Edits to a minibinder against a Pseudomonadaceae heme-binding protein

The starting design is a 63-residue minibinder that lays its beta strands across helices of the target, a heme-binding protein from Pseudomonadaceae. The target sequence shown may be one domain of that protein.

Target sequence: MKPSLRRADSINLALAMHALRAALDRAMALSVRVSIVVVDAAGLPIHTAHMDGAPLQCRDIALNKALTAVGFGMPTRVWEERLAGMSDAVRQGLPLQPRMALFGGGEPFLFEGRPVGAIGISGASEQQDEECAQAAVRTVQALLESASA

Starting binder sequence: DEIELERVPEEDGLTEIKARRGNNIRYMYYKKGRVWIATEDLKVVTRDVKNEEELKKVAAEYL

Co-folded model of the target and the binder:
Amino acid sequence: MKPSLRRADSINLALAMHALRAALDRAMALSVRVSIVVVDAAGLPIHTAHMDGAPLQCRDIALNKALTAVGFGMPTRVWEERLAGMSDAVRQGLPLQPRMALFGGGEPFLFEGRPVGAIGISGASEQQDEECAQAAVRTVQALLESASA
Amino acid sequence: DEIELERVPEEDGLTEIKARRGNNIRYMYYKKGRVWIATEDLKVVTRDVKNEEELKKVAAEYL
Repeated sequence: MKPSLRRADSINLALAMHALRAALDRAMALSVRVSIVVVDAAGLPIHTAHMDGAPLQCRDIALNKALTAVGFGMPTRVWEERLAGMSDAVRQGLPLQPRMALFGGGEPFLFEGRPVGAIGISGASEQQDEECAQAAVRTVQALLESASA
Repeated sequence: DEIELERVPEEDGLTEIKARRGNNIRYMYYKKGRVWIATEDLKVVTRDVKNEEELKKVAAEYL
């Protein structure tokens, strides 16, 4: 391999704000209280919200969902099925690793098949967390495609 | 419920459209007579629209 610089696209704060607003709108429509974390392509939190009355622990869980989603480049909901196909050592050990959340509510933002950021939602049912995250992904995807046109 | 559209200008001729019918909200993006909107399976479709009525019809498909 040749030593060089790595270049990676990432969402910026402006796009993260659009993502978070869409998730928050959905949470309010569902009458749930959640913590929301948007991370950039490197996994750094760039925009967050913690709704009044959301459980304290949801701040870290939402972060872990966002980190898991951007790190693996896939929604966190897929891990139930993926773990079922792994050895017992992996099934038992992977959930114990720091910054892992292997259940729904985390969604990557993909651009040209690459993760450019992610959102994590925690505080409601797994399905409701997923709905909030997907509302954000839909907004980000539509905005990215319209802006590059 | 009637469809309500809220428009917020973005950069480079792009307009963000927040479409609402009751509690259902969907964001769409508009530029030069064309709208971008994401499907439930996270694919983005484009539609040509000539006026407000056509824009509301597109929004209704996704709300």

All structures and outcomes here are computed, so each verdict rests on a modelled interface and not on an experiment.

One side of the interface is largely polar. Binder Glu10 and Glu16 hydrogen-bond to target His18, Glu16 forms a salt bridge with target Arg21, and binder Lys18 pairs with target Asp25. Binder Tyr27 spans the helices, hydrogen-bonding to target Arg21 and Asp25 while resting against Arg21, Ala22 and Thr139. On the other side, binder Leu14, Tyr29, Trp36, Ala38, Leu42 and Val44 cover the target from Val137 to Ala149. Target Arg138 makes a salt bridge with binder Glu40 but also lies near the like charge of binder Arg26.

Each step edits the binder and is compared with the parent sequence, meaning the best design up to that point.

1. What happens when p.Glu16Tyr/p.Lys18Ile replaces charged residues on strand 2 with uncharged ones? Prediction: The design ranks far worse, and the edits are dropped. In the parent sequence, Glu16 engages target His18 and Arg21, and Lys18 pairs with target Asp25. The variant cannot be placed reliably on the target. Neither new side chain can form a salt bridge, which is a plausible cause, although the effects of the two edits cannot be separated.

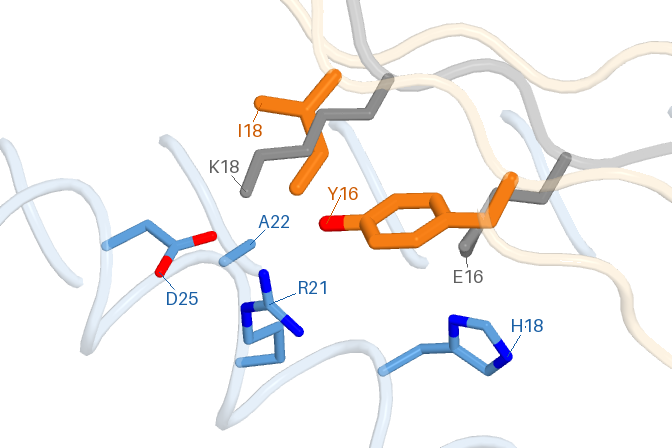
The p.Glu16Tyr/p.Lys18Ile edits, with old side chains in gray, new ones in orange, and target His18, Arg21, Ala22 and Asp25 in blue. These views use one predicted model apiece and draw its polar contacts as dashes; some don't hold up in repeat predictions, and the text doesn't count them.

2. How does the binder fare with p.Glu16Gly/p.Val44Thr, on strands 2 and 5? Prediction: Predicted binding is much weaker, so the parent sequence stays. Glycine has no side chain with which to reach target His18 and Arg21. Threonine keeps the shape of Val44 but puts a hydroxyl where a nonpolar side chain meets target Gln141, Ala142 and Glu145. Either change could contribute, and there is no dependable model of the complex to tell them apart.

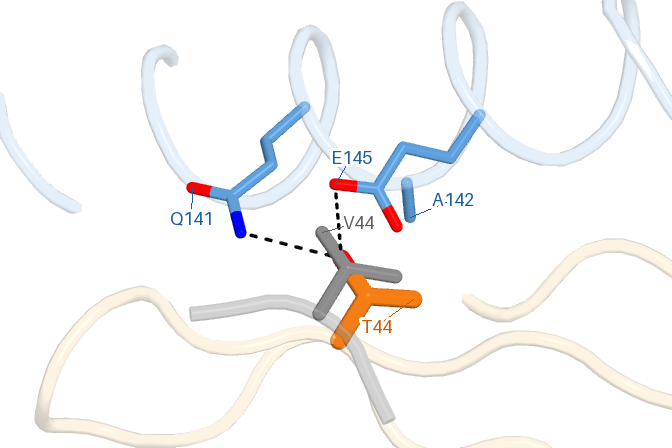
The p.Val44Thr edit beside target Gln141, Ala142 and Glu145.

3. What does p.Thr39Asp do on strand 4? Prediction: It ranks better, and Asp39 joins the parent sequence. Threonine and aspartate alike only graze target Arg138, so the contacts do not explain the gain. An added negative charge may suit the surroundings of that arginine, especially with the positive binder Arg26 nearby.

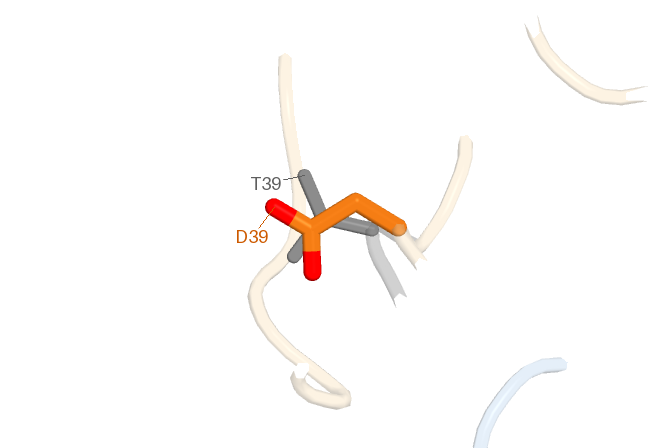
The p.Thr39Asp edit, with no target residue close enough to be drawn.

4. What follows from p.Glu16Ser/p.Tyr27Trp, which shortens a side chain on strand 2 and enlarges a ring on strand 3? Prediction: This pair ranks worse and is not kept. Ser16 hydrogen-bonds to target Arg21 but lacks the salt bridge and the bond to target His18. Trp27 still lies against target Arg21 and Ala22 and bonds to Asp25, but it gives up the hydrogen bond to Arg21. Elsewhere, binder Tyr29 gains a hydrogen bond to target Thr139, while binder Leu14 and Ile25 lose their packing against target Ser146 and Asp25, respectively. The thinner polar network around Arg21 probably accounts for part of the decline.

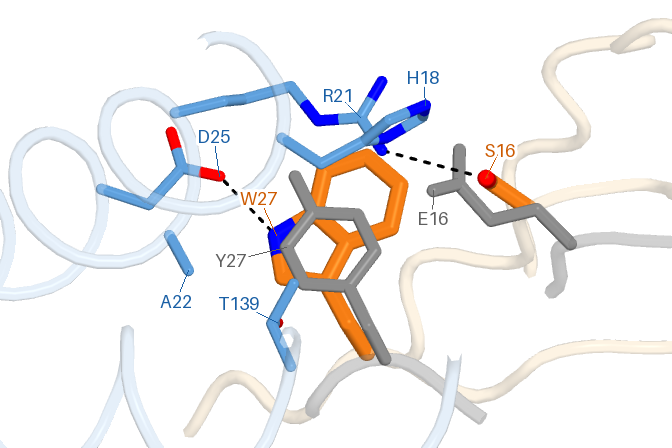
The p.Glu16Ser/p.Tyr27Trp edits among target His18, Arg21, Ala22, Asp25 and Thr139.

5. What if p.Glu16Tyr/p.Trp36Tyr places tyrosines on strands 2 and 4? Prediction: The result is far worse than the parent sequence, which is retained. No trustworthy arrangement of the complex emerges. Tyr16 lacks the charge that complements target Arg21, and Tyr36 offers a smaller ring where tryptophan covers target Glu145, Ser146 and Ala149. The edit shared with step 1 casts suspicion on position 16 without clearing position 36.

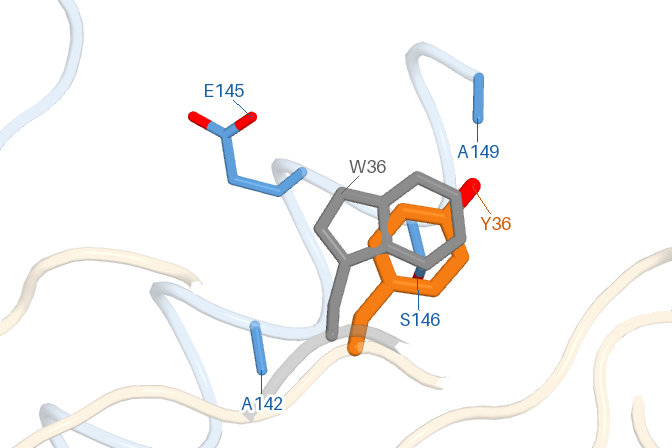
The p.Trp36Tyr edit with target Ala142, Glu145, Ser146 and Ala149.

6. How does p.Ala38Lys, on strand 4, affect the design? Prediction: This edit alone makes predicted binding much weaker, and Ala38 stays. The alanine methyl sits against target Arg138, whereas the lysine variant has no well-defined position on the target. A long, positive side chain here would probably both crowd and repel the arginine.

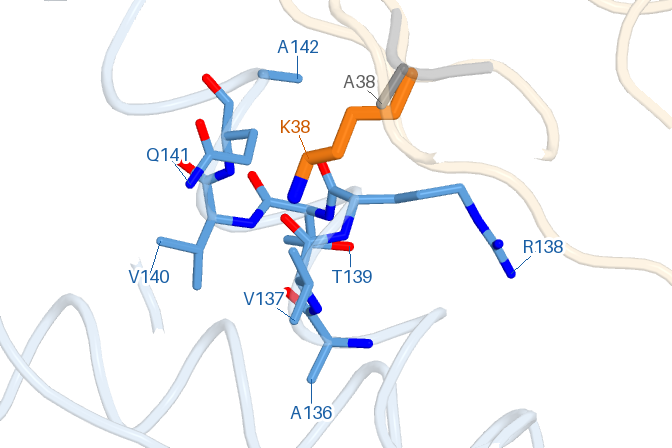
The p.Ala38Lys variant laid onto the earlier design's pose, with target Arg138 and its neighbours from Ala136 to Ala142.

7. What comes of introducing amides on strands 3 and 5 with p.Tyr29Gln/p.Val44Asn? Prediction: The variant ranks far worse and is set aside. Tyr29 ordinarily covers target Thr139, Ala142 and Leu143, and Val44 also meets Ala142. The new contacts cannot be read because the modelled placement is uncertain. Amides are costly to bury without hydrogen-bond partners, so one or both may be a poor match for this largely nonpolar patch.

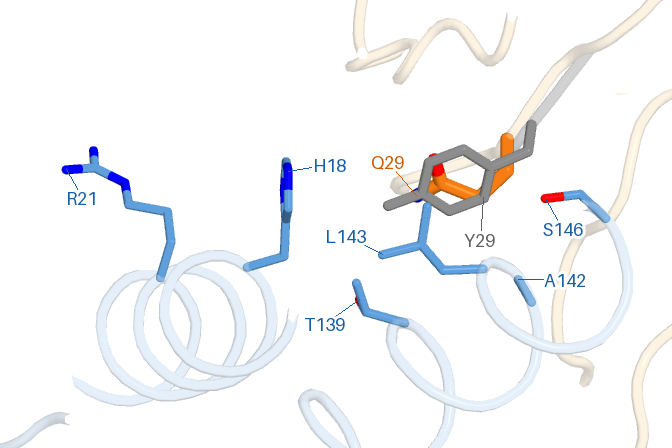
The p.Tyr29Gln edit near target residues including Thr139, Ala142 and Leu143.

8. What does removing a hydroxyl with p.Tyr29Phe do? Prediction: The ranking is about the same, and the parent sequence keeps Tyr29. Phenylalanine covers target Thr139, Ala142 and Leu143 just as tyrosine does, and binder Tyr27 picks up packing against Thr139. This suggests that the ring does the work at position 29 and that the hydroxyl is dispensable.

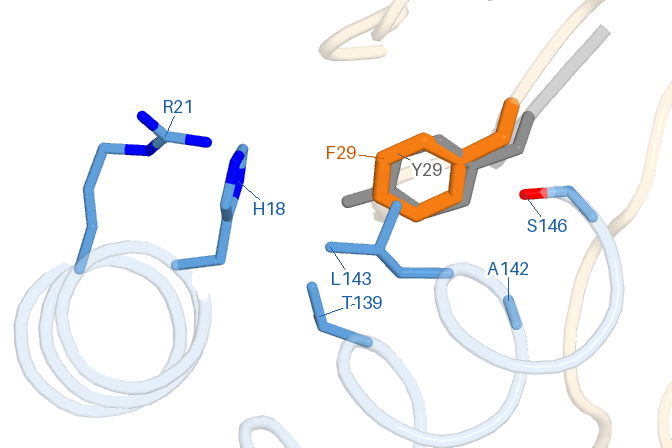
The p.Tyr29Phe edit facing target Thr139, Ala142, Leu143 and Ser146.

9. How does p.Asn23Ile/p.Tyr27Gln, in a loop and on strand 3, compare? Prediction: Predicted binding is far weaker, and neither edit is carried forward. Asn23 only brushes target Ala29, whereas Tyr27 rests on target Arg21 and Ala22 and hydrogen-bonds to Arg21 and Asp25. The variant yields no reliable complex. Glutamine can form hydrogen bonds but has no broad ring face, so position 27 is the likelier source of the loss.

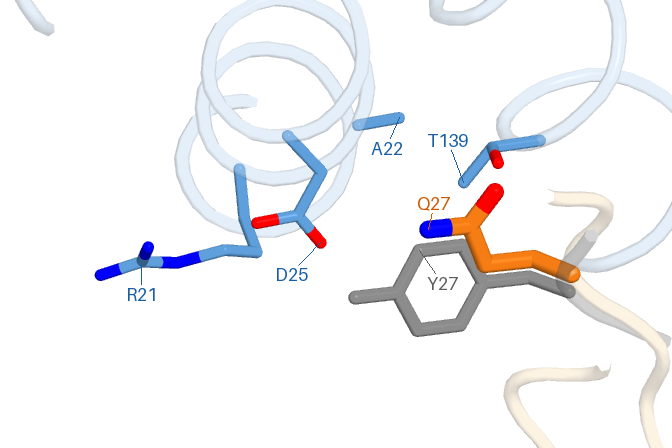
The p.Tyr27Gln edit with target Arg21, Ala22, Asp25 and Thr139.

10. What is the effect of p.Tyr27Asp/p.Lys31Leu, both on strand 3? Prediction: The parent sequence stands, as the variant ranks far worse. Its position on the target is unresolved. Lys31 has only a marginal contact with target Ala149 to lose, while Asp27 removes the ring from target Arg21 and Ala22 and would bring a negative charge near Asp25. That points to position 27 again, though this step does not isolate it.

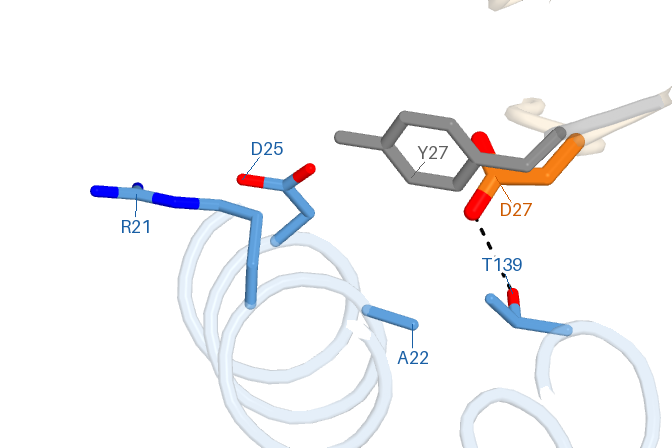
The p.Tyr27Asp edit beside target Arg21, Ala22, Asp25 and Thr139.

11. What happens when p.Glu10Leu/p.Leu42Ser makes strand 1 less polar and strand 5 more so? Prediction: Predicted binding is stronger, and both edits enter the parent sequence. Position 10 trades its hydrogen bond to target His18 for light contact with His18 and Leu143. Position 42 gives up its packing against target Val137 and Arg138, and the serine merely skims those residues, Gln134 and Gln141. The contacts offer no clear reason for the gain, and neither edit can take the credit alone. The old interactions at these positions appear to be nonessential.

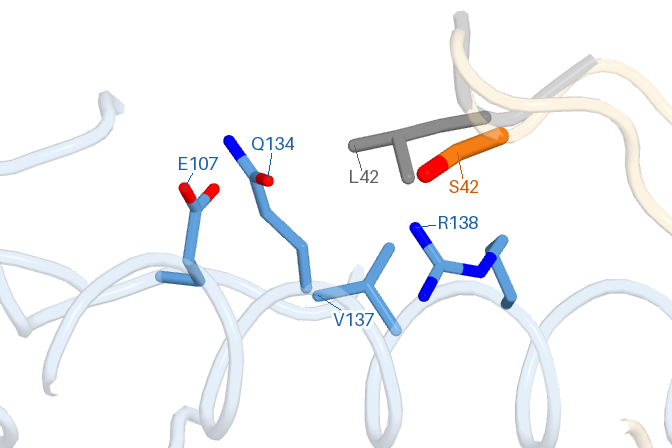
The p.Leu42Ser edit with target Glu107, Gln134, Val137 and Arg138.

12. Where does p.Val8Thr/p.Tyr29Phe, on strands 1 and 3, leave the design? Prediction: It ranks better and becomes the parent sequence. Position 8 has no lasting contact with the target before or after. In the preceding parent, Tyr29 meets target Ala142 and Leu143. Phe29 also reaches target Thr139, as does binder Tyr27 now. Closer packing there may help, but p.Tyr29Phe alone is neutral in step 8, so the gain may depend on Thr8 or on the edits from step 11.

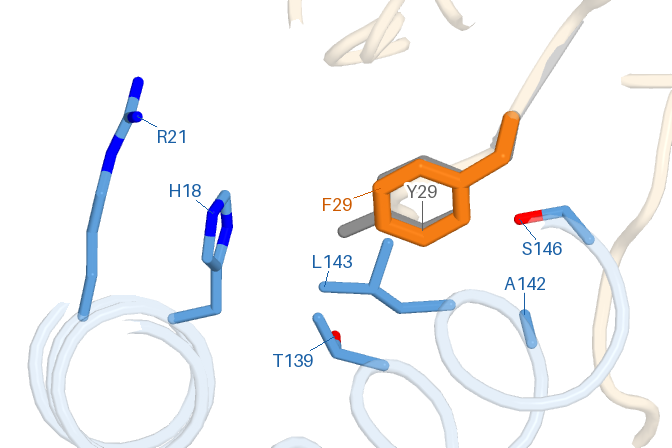
The p.Tyr29Phe edit among target His18, Arg21, Thr139, Ala142, Leu143 and Ser146.

13. What does p.Leu55Val/p.Tyr62Phe do in the binder's helix? Prediction: Predicted binding is essentially unchanged, and the edits are not adopted. Neither position makes steady contact with the target in either form, which probably explains the indifference to these conservative changes. Binder Lys31 gains a hydrogen bond to the backbone of target Ala149, with no evident benefit.

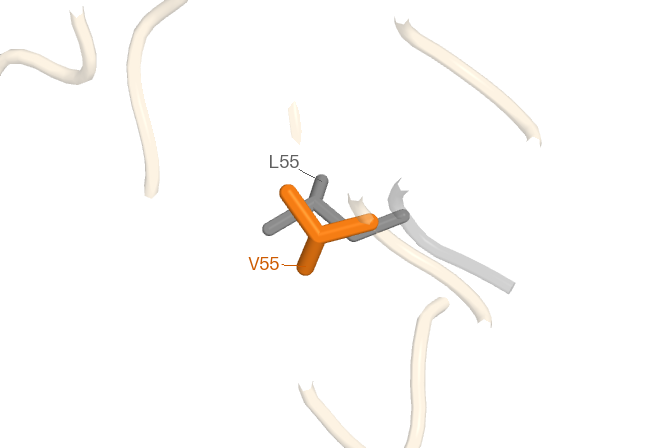
The p.Leu55Val edit, with no target residue near enough to appear.

14. How does the design respond to p.Leu14Ile/p.Trp36Phe, on strands 2 and 4? Prediction: It ranks about level with the parent sequence, which stays. Leu14 leans on target Ser146, whereas Ile14 meets target Leu143 and Ala147. Phe36 covers target Glu145, Ser146 and Ala149 as tryptophan does, and binder Lys31 again bonds to the Ala149 backbone. This end of the interface seems to accept nonpolar side chains of somewhat different shapes.

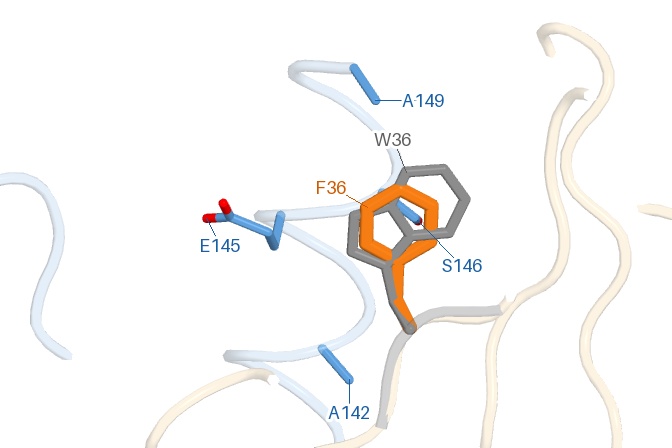
The p.Trp36Phe edit next to target Ala142, Glu145, Ser146 and Ala149.

15. What does p.Glu16His do by itself on strand 2? Prediction: Much weaker binding is predicted, so Glu16 remains. Histidine loses the salt bridge to target Arg21, and the hydrogen bond to target His18 dwindles to a faint touch. The binder shifts: its Tyr27 no longer bonds to target Arg21, its Ile25 leaves target Asp25, and its Phe29 leaves target Thr139. This step isolates position 16 and suggests that the carboxylate helps hold the wider interface in register.

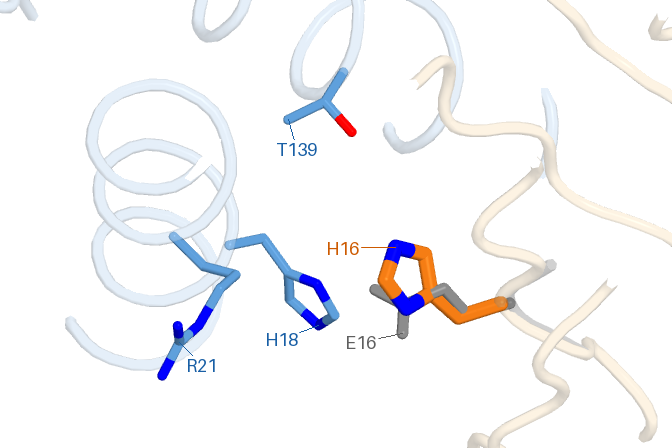
The p.Glu16His edit with target His18, Arg21 and Thr139.

16. What if p.Phe29Tyr/p.Trp36Tyr puts tyrosines on strands 3 and 4? Prediction: The design ranks worse, and both edits are discarded. Tyr29 still meets target Thr139, Ala142 and Leu143, and Tyr36 still meets target Glu145, Ser146 and Ala149. Binder Lys31 gains the bond to the Ala149 backbone, but binder Tyr27 loses its packing against Thr139. That loss, or the cost of partly burying hydroxyls, may matter. Since tyrosine and phenylalanine at position 29 rank alike in step 8, the decline cannot simply be assigned to Tyr29.

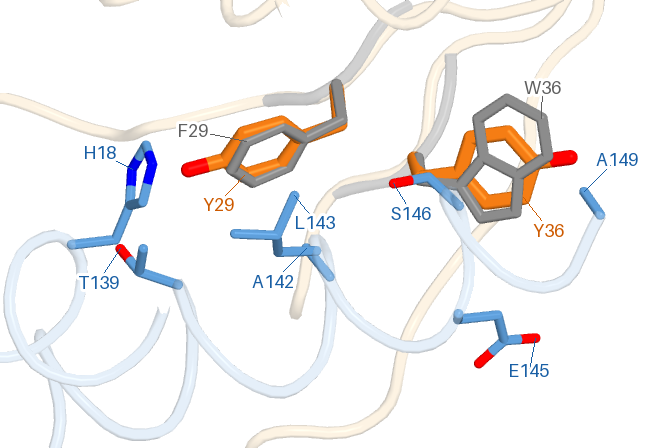
The p.Phe29Tyr/p.Trp36Tyr edits along target Thr139, Ala142, Leu143, Glu145, Ser146 and Ala149.

17. What results from p.Phe29Arg/p.Ala38Ser, on strands 3 and 4? Prediction: It ranks far worse, leaving the parent sequence unchanged. The variant finds no convincing placement on the target. Arginine would bring a charge onto the patch of target Thr139, Ala142 and Leu143 that Phe29 covers, while serine adds a hydroxyl where Ala38 abuts target Arg138. The arginine looks the more disruptive, in keeping with step 7, but serine may share the blame.

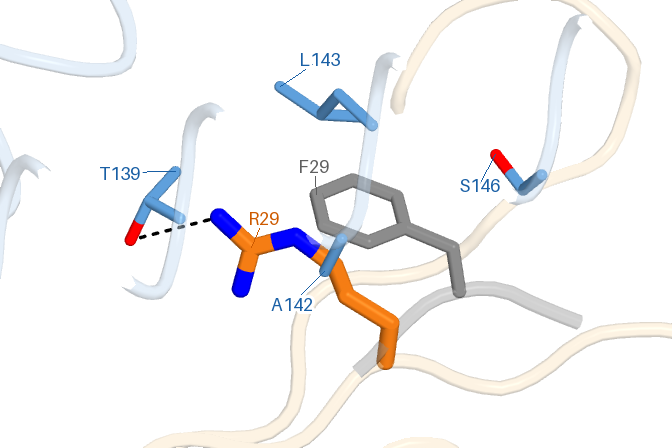
The p.Phe29Arg edit beside target Thr139, Ala142, Leu143 and Ser146.

The best design overall comes from step 12 and carries p.Val8Thr/p.Glu10Leu/p.Tyr29Phe/p.Thr39Asp/p.Leu42Ser. It ranks far better than the starting design, and its interface is predicted with confidence.

Final binder sequence: DEIELERTPLEDGLTEIKARRGNNIRYMFYKKGRVWIADEDSKVVTRDVKNEEELKKVAAEYL

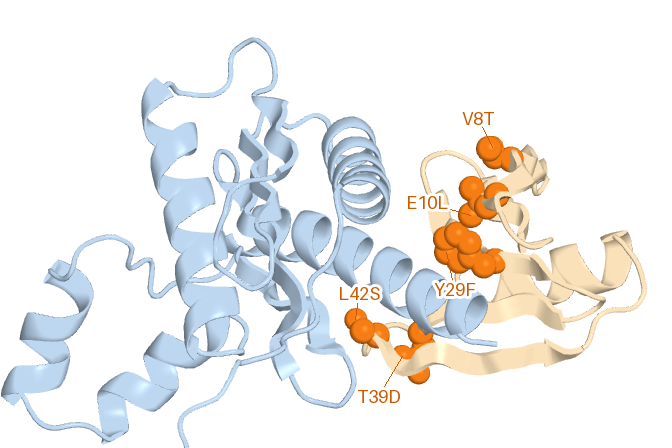
The whole final complex, with the target in pale blue, the binder in pale orange, and side chains that differ from the start as orange spheres.

What does this target want from a binder? On the polar side, the predictions favor glutamate at binder position 16, engaging target His18 and Arg21. Every variant that replaces it ranks worse, including one with no other edit. They also favor Tyr27, whose ring lies on target Arg21, Ala22 and Thr139 and which hydrogen-bonds to Arg21 and Asp25, with binder Lys18 supplying a countercharge for Asp25. The evidence for positions 18 and 27 comes only from paired edits.

Along the target's last helix, the predictions favor an aromatic ring at binder position 29, phenylalanine in the best design, over target Thr139, Ala142 and Leu143. They also favor a small alanine at position 38 against target Arg138. Binder Val44, Trp36 and Leu14 complete this surface, and Phe36 with Ile14 serves about equally well. At the margins, Asp39 helps on its own, while Leu10, which rests on target His18 in the final model, is favored together with Ser42.

The predictions argue against losing the carboxylate at binder position 16 and against placing a long, positive side chain at 38. With less certainty, because those edits come in pairs, they also argue against exchanging the rings at 27 and 29 for nonaromatic polar or charged side chains.